Biochemist: How does a binder grip a site rich in glycine and serine, with little side chain to hold and charged groups close by? That is the problem on tRNA wybutosine-synthesizing protein 3, from Saccharomycetales.

Target: MAAQNAFEQKKRAILNEIDSTQPDLSPKGTIDELCLPIIDLINASADMVTTSSCSGRVSVFLEGTKSYNGEVKIGGKGQGGKWLYVTHDREKVIGWLDELKSKSEFSFELSGKEIPTEKVTGSIRYILYKYEPFILHVKCRDFQAASKLYNTAMSCGFRESGIGSNNLVAIRINIKLDVPLGYLDETSGTLKFFVTPEYVSVLDSLSLSKFDENTRKMQALYDRIEKELINCAPDVNSKVNITPIETKEERRERKKREGMERQRQLKSPQNVL

Starting 72-residue minibinder: GDEFYFLEFEADGYEFYVFAYRDDDYLYVLMLFKEEDGDEYDFFLFRRPRDVDVYDIDFVDEFRLFMDDDYR

Backbone model:
Amino acid sequence: MAAQNAFEQKKRAILNEIDSTQPDLSPKGTIDELCLPIIDLINASADMVTTSSCSGRVSVFLEGTKSYNGEVKIGGKGQGGKWLYVTHDREKVIGWLDELKSKSEFSFELSGKEIPTEKVTGSIRYILYKYEPFILHVKCRDFQAASKLYNTAMSCGFRESGIGSNNLVAIRINIKLDVPLGYLDETSGTLKFFVTPEYVSVLDSLSLSKFDENTRKMQALYDRIEKELINCAPDVNSKVNITPIETKEERRERKKREGMERQRQLKSPQNVL
Amino acid sequence: GDEFYFLEFEADGYEFYVFAYRDDDYLYVLMLFKEEDGDEYDFFLFRRPRDVDVYDIDFVDEFRLFMDDDYR
Repeated sequence: MAAQNAFEQKKRAILNEIDSTQPDLSPKGTIDELCLPIIDLINASADMVTTSSCSGRVSVFLEGTKSYNGEVKIGGKGQGGKWLYVTHDREKVIGWLDELKSKSEFSFELSGKEIPTEKVTGSIRYILYKYEPFILHVKCRDFQAASKLYNTAMSCGFRESGIGSNNLVAIRINIKLDVPLGYLDETSGTLKFFVTPEYVSVLDSLSLSKFDENTRKMQALYDRIEKELINCAPDVNSKVNITPIETKEERRERKKREGMERQRQLKSPQNVL
Repeated sequence: GDEFYFLEFEADGYEFYVFAYRDDDYLYVLMLFKEEDGDEYDFFLFRRPRDVDVYDIDFVDEFRLFMDDDYR
């Protein structure tokens, strides 16, 4: 009784924080609209609550400098780090550079010829072009709920997923770009790009493709969670106070069954991708 | 055959203890971490395809993504 009330109290507190009008620490400051369907789906379960999410985004980030005296904050962007451009909206990817140039405090040099000297890479503040995919963190009531969600996500291709302390499930996928475009010339205060506009157009096209793949994977995850975790038939044994822990023999049988299914699915090389 | 791995290192003000086990199907990873001044361990448990080299995994990056508060 007390342990079950503890999760329900934590979930209520988290949901109240999500409803707060105070901006969160994310660059956008609010929950991404594209995440709301899967957030609502998960939060309808008595066994889960979402704690962190991102729908996927393109970002252009100017690296900061890091304090060496131990004052660097974990998860921060270092000292002087700055988001030059961020969009979660696929339709705003094209044109970001022109928008940045029209509004930025920096001067721009787009020649593609001046490259920082090779030996001092740690001191150079790079301009990084990133695609960052969907991320979802879910706190679960117990390890059985966490294990079910984790396995569901893995089955949908979210292969960078994991389970952390306090039954937190991190749902992650490798749909990424991370490419330097240039650097800040500290002497002139100029953003110097060592790539051409044509190269940026290629990155933008790749990012649009990443958005599309990311959307398909998010939908697949939503559908699988809905089918397997929300709308599944109740376990007949759930009427009894049974321990959810898999026995050694049950694990061995599951691994055997999964191995047979994997072997059955492994065919000609044409089926690998 | 089955293989076990153990790695120990420090980064970002944390102590890390990584246990990995490779069977026929997967590489299983248990990453334990604790603040250097703390007395309570947290963990992150994940798996990778069996052919992933343990030494190619960037454990500090896995930690930073797990602890990242840039998302909501």

Structural biologist: Every structure and change in binding here is computed, not measured. The binder's fourth strand pairs with the backbone of target Ile163 and Ser165, its helix lies against target Leu168 and Arg172, and its tail reaches target Ser53. Each trial mutates the parent, the best design so far.

Biochemist: What does p.Arg47His do, in the fourth strand?

Structural biologist: Predicted affinity holds about level, so the parent stays. Arginine rests against target Met154; histidine keeps that contact and adds hydrogen bonds to target Tyr150. But the pose shifts and the binder's tail loses hydrogen bonds, which may cancel the gain.

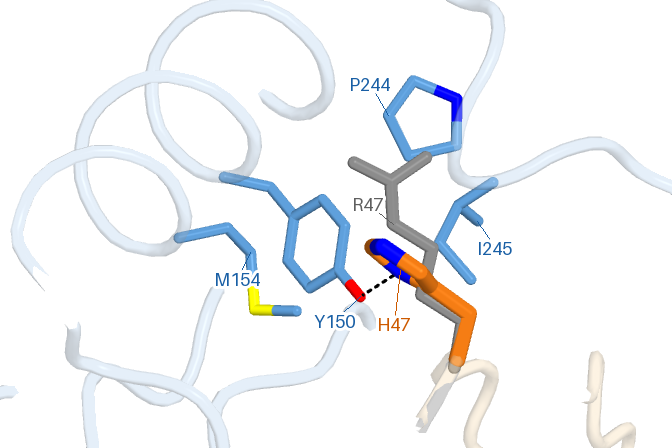
Position 47 in p.Arg47His near target Tyr150 and Met154, with the old side chain gray, the new one orange and target residues blue. Only one of the repeated predictions is pictured each time, with dashes for its possible hydrogen bonds; the text goes by what most predictions agree on, which may be fewer bonds.

Biochemist: And p.Asp25Glu + p.Phe46Ile?

Structural biologist: That variant is predicted to bind far worse, and cannot be placed reliably. In the parent, loop residue Asp25 has no lasting target contact, and strand residue Phe46 only grazes target Ser161 and Gly162. Those contacts don't explain the drop.

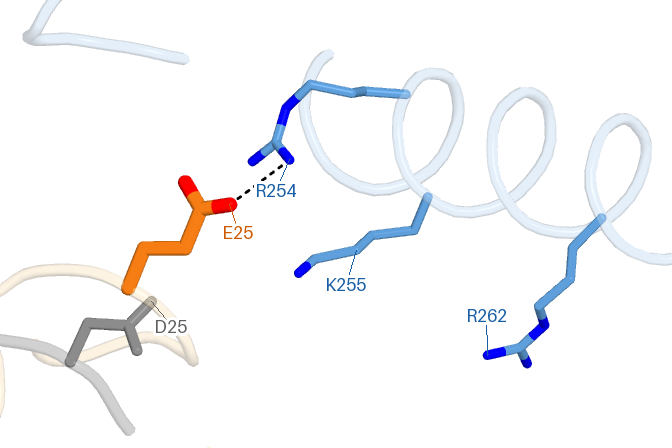
The p.Asp25Glu mutation, with target Arg254, Lys255 and Arg262.

Biochemist: What about p.Pro49Trp, just past the fourth strand?

Structural biologist: Predicted affinity falls. Proline only brushes target Arg159, whereas tryptophan lies against it, but binder Arg72 loses a hydrogen bond to target Ser53. Perhaps the loop's shape, which proline restrains, matters more than the added contact.

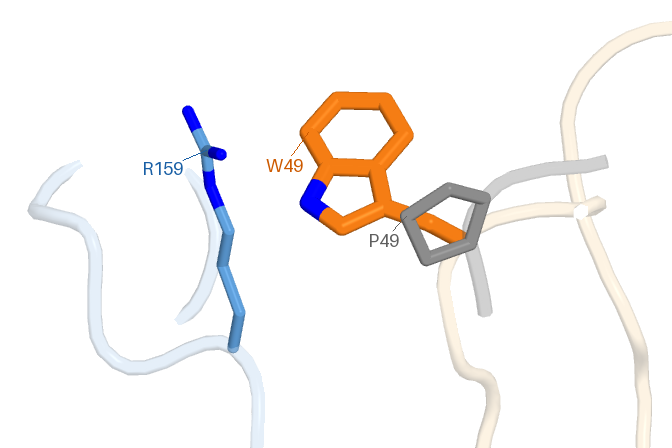
The p.Pro49Trp mutation beside target Arg159.

Biochemist: In the helix, how does p.Phe66Gln fare?

Structural biologist: It is predicted to bind worse. Phenylalanine covers target Gly164 and Leu168; glutamine hardly reaches them, and the pose moves. Glycine leaves backbone exposed, which a flat ring probably covers better than a flexible polar chain.

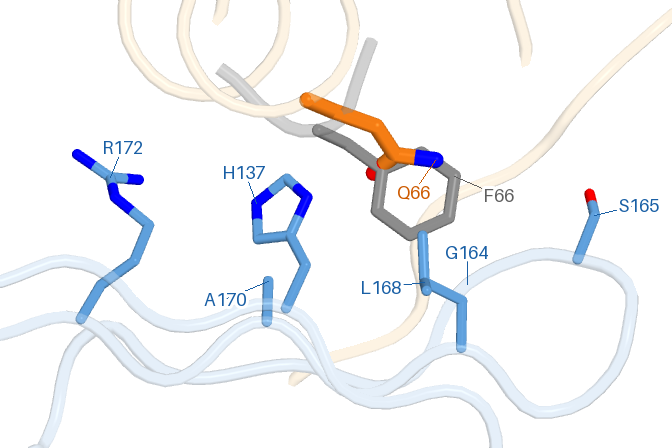
The p.Phe66Gln mutation near target His137, Gly164 and Leu168.

Biochemist: And p.Leu65Trp + p.Phe66Val?

Structural biologist: Predicted affinity falls, and the binder's placement becomes uncertain. Leu65, which leans on target Arg172, gains bulk, while position 66 gives up its ring. Crowding or lost coverage could be responsible; the pair can't tell us which.

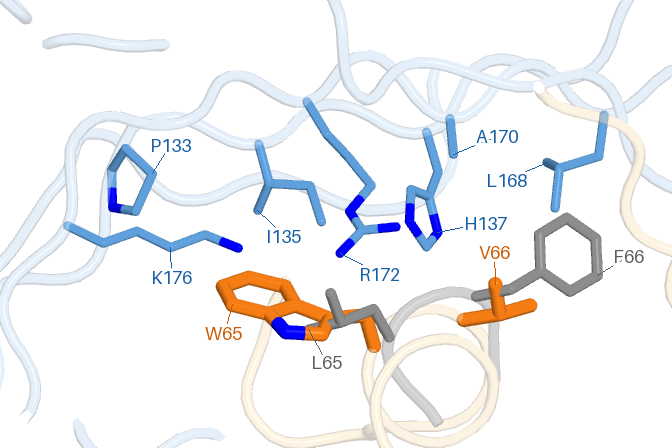
The p.Leu65Trp + p.Phe66Val mutations near target His137, Leu168 and Arg172.

Biochemist: What comes of p.Phe43Met + p.Glu62Gln?

Structural biologist: A large fall in predicted affinity, with no dependable pose. The parent's Phe43 lies over target Gly164 and Ser165, and its helix residue Glu62 forms a salt bridge with target Arg172. Methionine has no ring and glutamine no charge, so either loss could matter.

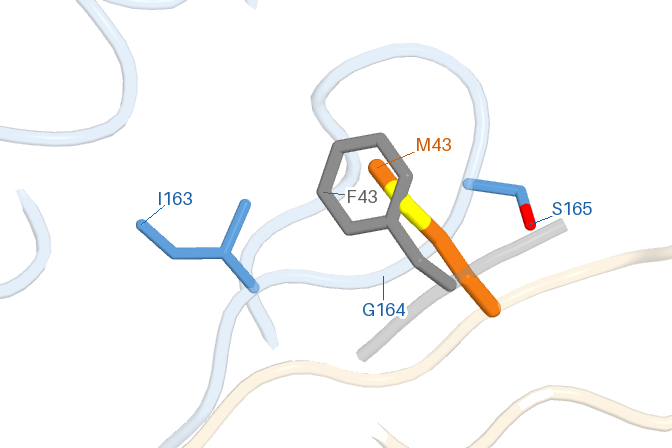
The p.Phe43Met mutation by target Ile163, Gly164 and Ser165.

Biochemist: How about p.Phe43Trp + p.Phe66Tyr?

Structural biologist: It is predicted to bind better and becomes the parent. Tryptophan keeps phenylalanine's contacts, including backbone pairing with target Ser165. Tyrosine still covers target Gly164 and Leu168 and adds a hydrogen bond to the Ser165 backbone. That plausibly helps, though neither mutation is isolated, and the shifted pose costs binder Tyr71 its hydrogen bond to target Glu132.

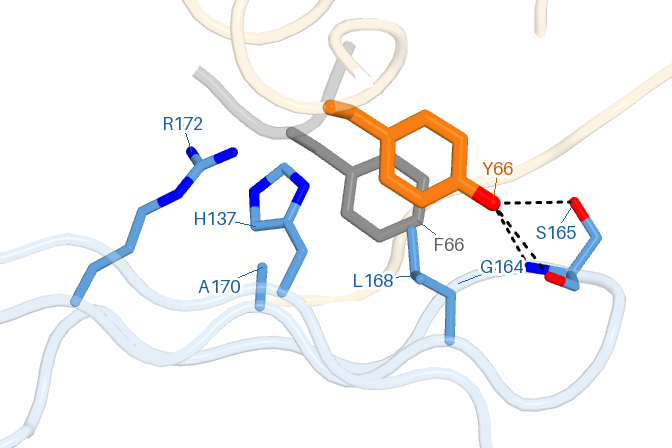
The p.Phe66Tyr mutation near target Gly164, Ser165 and Leu168.

Biochemist: What does p.Tyr21Glu do, in the second strand?

Structural biologist: Predicted affinity falls steeply, and no convincing complex emerges. Tyr21 makes no persistent target contact, so the interface offers no explanation. It may support the binder's own fold, in a way that charged glutamate cannot.

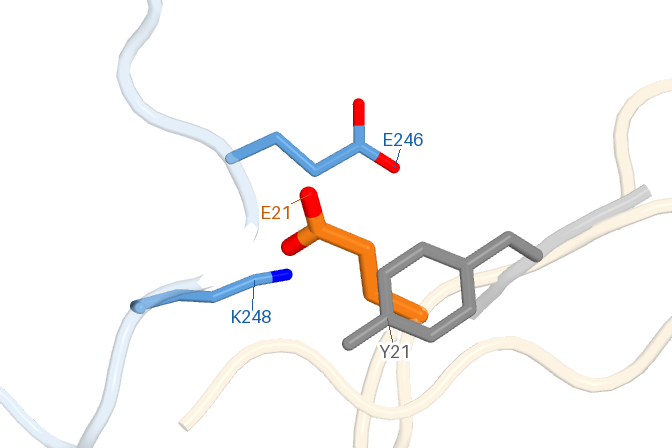
The p.Tyr21Glu variant laid onto the parent's pose, with target Glu246 and Lys248.

Biochemist: And p.Arg47Tyr + p.Asp70Leu?

Structural biologist: This pair is predicted to bind much worse, with its position on the target unresolved. In the parent, Arg47 meets target Met154, and Asp70 in the tail meets target Leu25. Less polar replacements might seem suited to such greasy partners, but the combination is disfavored, and neither can be blamed alone.

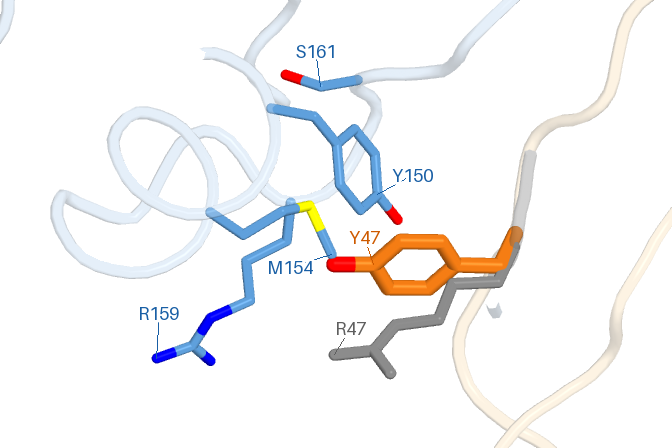
The p.Arg47Tyr mutation, with the variant laid onto the parent's pose near target Tyr150, Met154 and Arg159.

Biochemist: At the tail's tip, what about p.Arg72Tyr?

Structural biologist: Predicted affinity is essentially unchanged, so arginine stays. It touches target Asp24 and pairs with the backbone of target Ser53. Tyrosine instead settles against target Ile18, Thr51 and Ser52 and hydrogen-bonds to Thr50. The pose shifts, apparently trading one set of contacts for a comparable one.

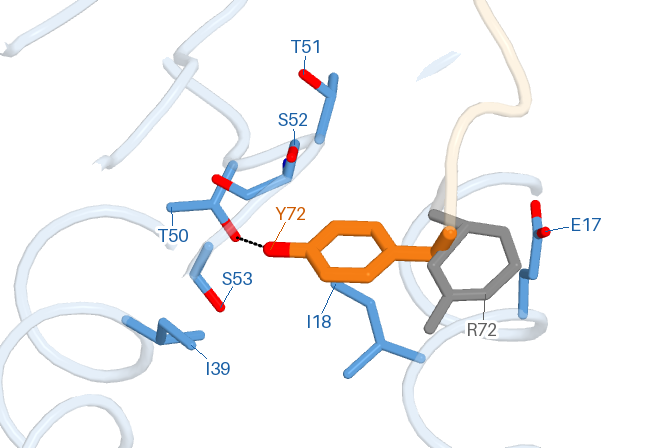
The p.Arg72Tyr mutation near target Ile18, Thr50 and Ser53, with the old binder laid onto the new pose.

Biochemist: How does p.Asp42Glu + p.Tyr71Ile fare?

Structural biologist: Predicted affinity rises, making this the parent. Asp42, in the fourth strand, hydrogen-bonds to target Ser165, whereas glutamate only skims Ser165 and Asn166. In the tail, isoleucine swaps tyrosine's glancing contacts for equally faint ones with target Ser26 and Thr51. The pose changes, but these contacts don't account for the gain.

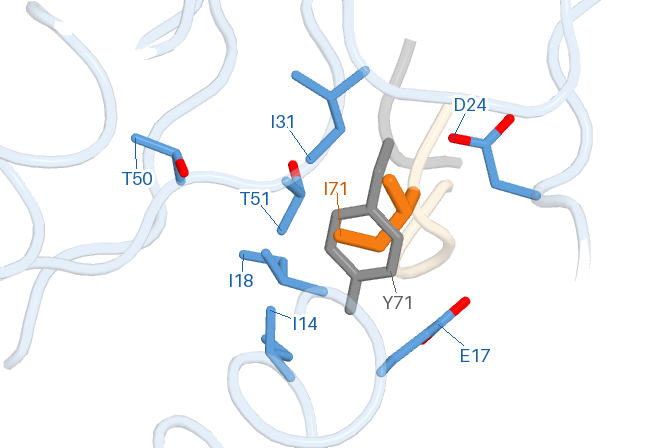
The p.Tyr71Ile mutation near target Ile14, Ile18 and Thr51.

Biochemist: And p.Leu65Asn + p.Tyr66Ser?

Structural biologist: It is predicted to bind worse. Asparagine keeps leucine's contact, now with target His137, and adds a hydrogen bond. Serine, however, loses tyrosine's coverage of target Gly164 and its hydrogen bonds to Ser165 and Asn166. That fits a preference for a ring at 66, although both mutations could contribute.

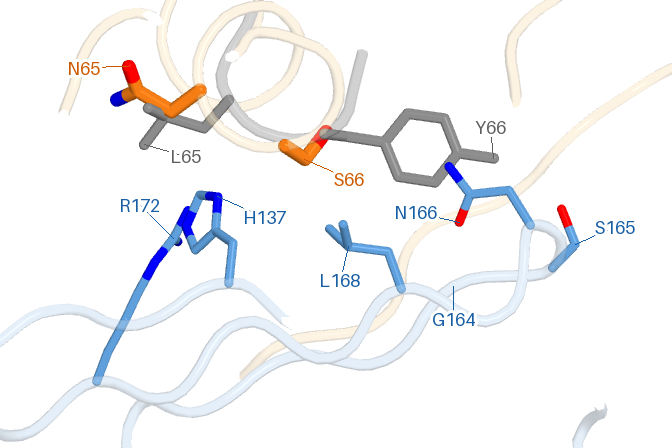
The p.Leu65Asn + p.Tyr66Ser mutations near target His137, Gly164 and Asn166.

Biochemist: What does p.Arg47Asn do?

Structural biologist: Predicted affinity rises, and the mutation is carried forward. Arginine presses against target Met154, while asparagine only brushes it and neighbors such as Tyr150 and Arg159. In the shifted pose, binder Tyr28, Tyr55 and Ile71 gain contacts with target Glu249, Glu71 and Ile14, respectively. A smaller side chain may let the binder settle better. Losing the charge alone seems insufficient, since histidine brings no gain on the earlier parent.

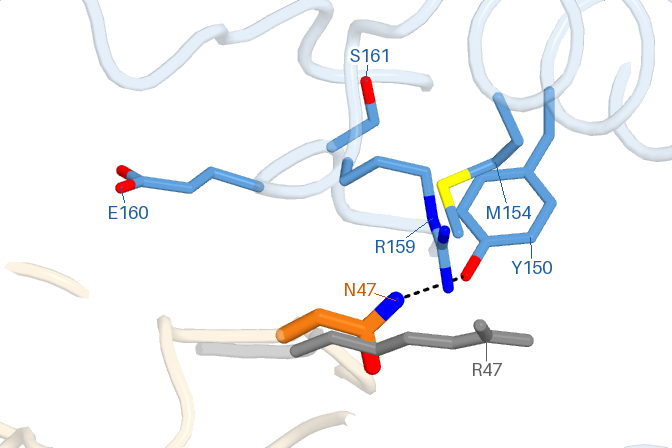
The p.Arg47Asn mutation near target Tyr150, Met154 and Arg159.

Biochemist: And p.Trp43Phe + p.Leu45Met?

Structural biologist: Predicted affinity barely moves, so the parent stands. Phenylalanine keeps tryptophan's contacts with target Phe143, Gly164 and Ser165, though not Ile163. Methionine, like leucine, touches target Ile163 and pairs with its backbone. A few peripheral contacts go, but the preserved strand pairing may explain the tolerance.

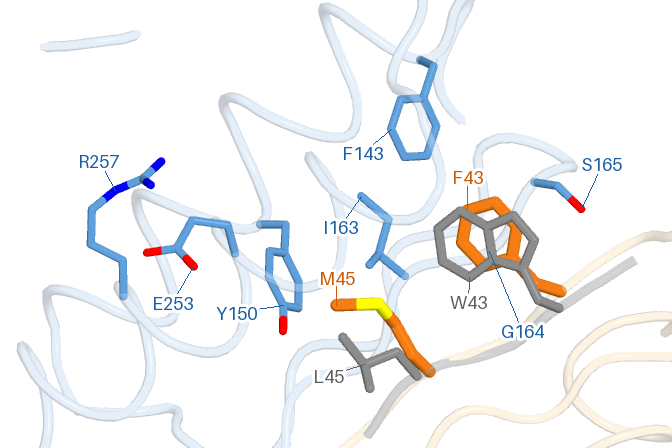
The p.Trp43Phe + p.Leu45Met mutations near target Phe143, Ile163 and Ser165.

Biochemist: Which design is best overall?

Structural biologist: The one carrying p.Asp42Glu + p.Phe43Trp + p.Arg47Asn + p.Phe66Tyr + p.Tyr71Ile. It is predicted to bind far better than the start, with a confidently modelled interface.

Final sequence: GDEFYFLEFEADGYEFYVFAYRDDDYLYVLMLFKEEDGDEYEWFLFNRPRDVDVYDIDFVDEFRLYMDDDIR

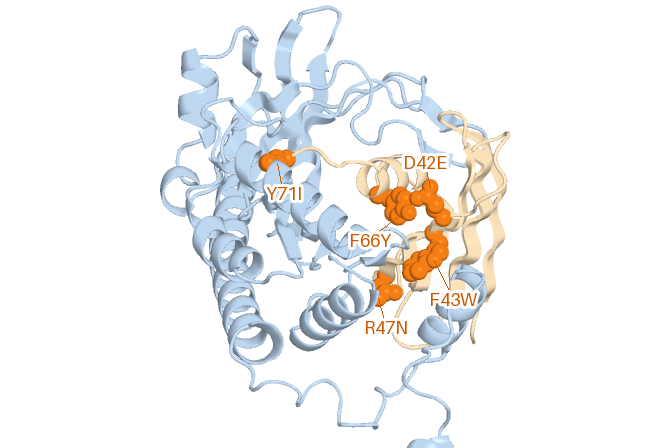
The final complex, with the target pale blue, the binder pale orange and side chains that differ from the start as orange spheres.

Biochemist: So what does this target want from a binder?

Structural biologist: The predictions favor a strand paired with target Ile163 and Ser165, with an aromatic residue at binder position 43 and leucine or methionine at 45. They favor a ring at 66 over target Gly164, with tyrosine also offering hydrogen bonds, and compact asparagine at 47. In the final model, binder Glu62 forms a salt bridge with target Arg172, Asp69 does so with target Lys10 and Lys139, and Ile71 nestles against target Ile14 and Ile18, though none of these is tested alone.

The predictions argue against removing the ring at 66, putting tryptophan at 49 or putting glutamate at 21. Losing the ring at 43 together with the charge at 62 is also disfavored. An added local contact is a poor guide unless the rest of the modelled interface holds.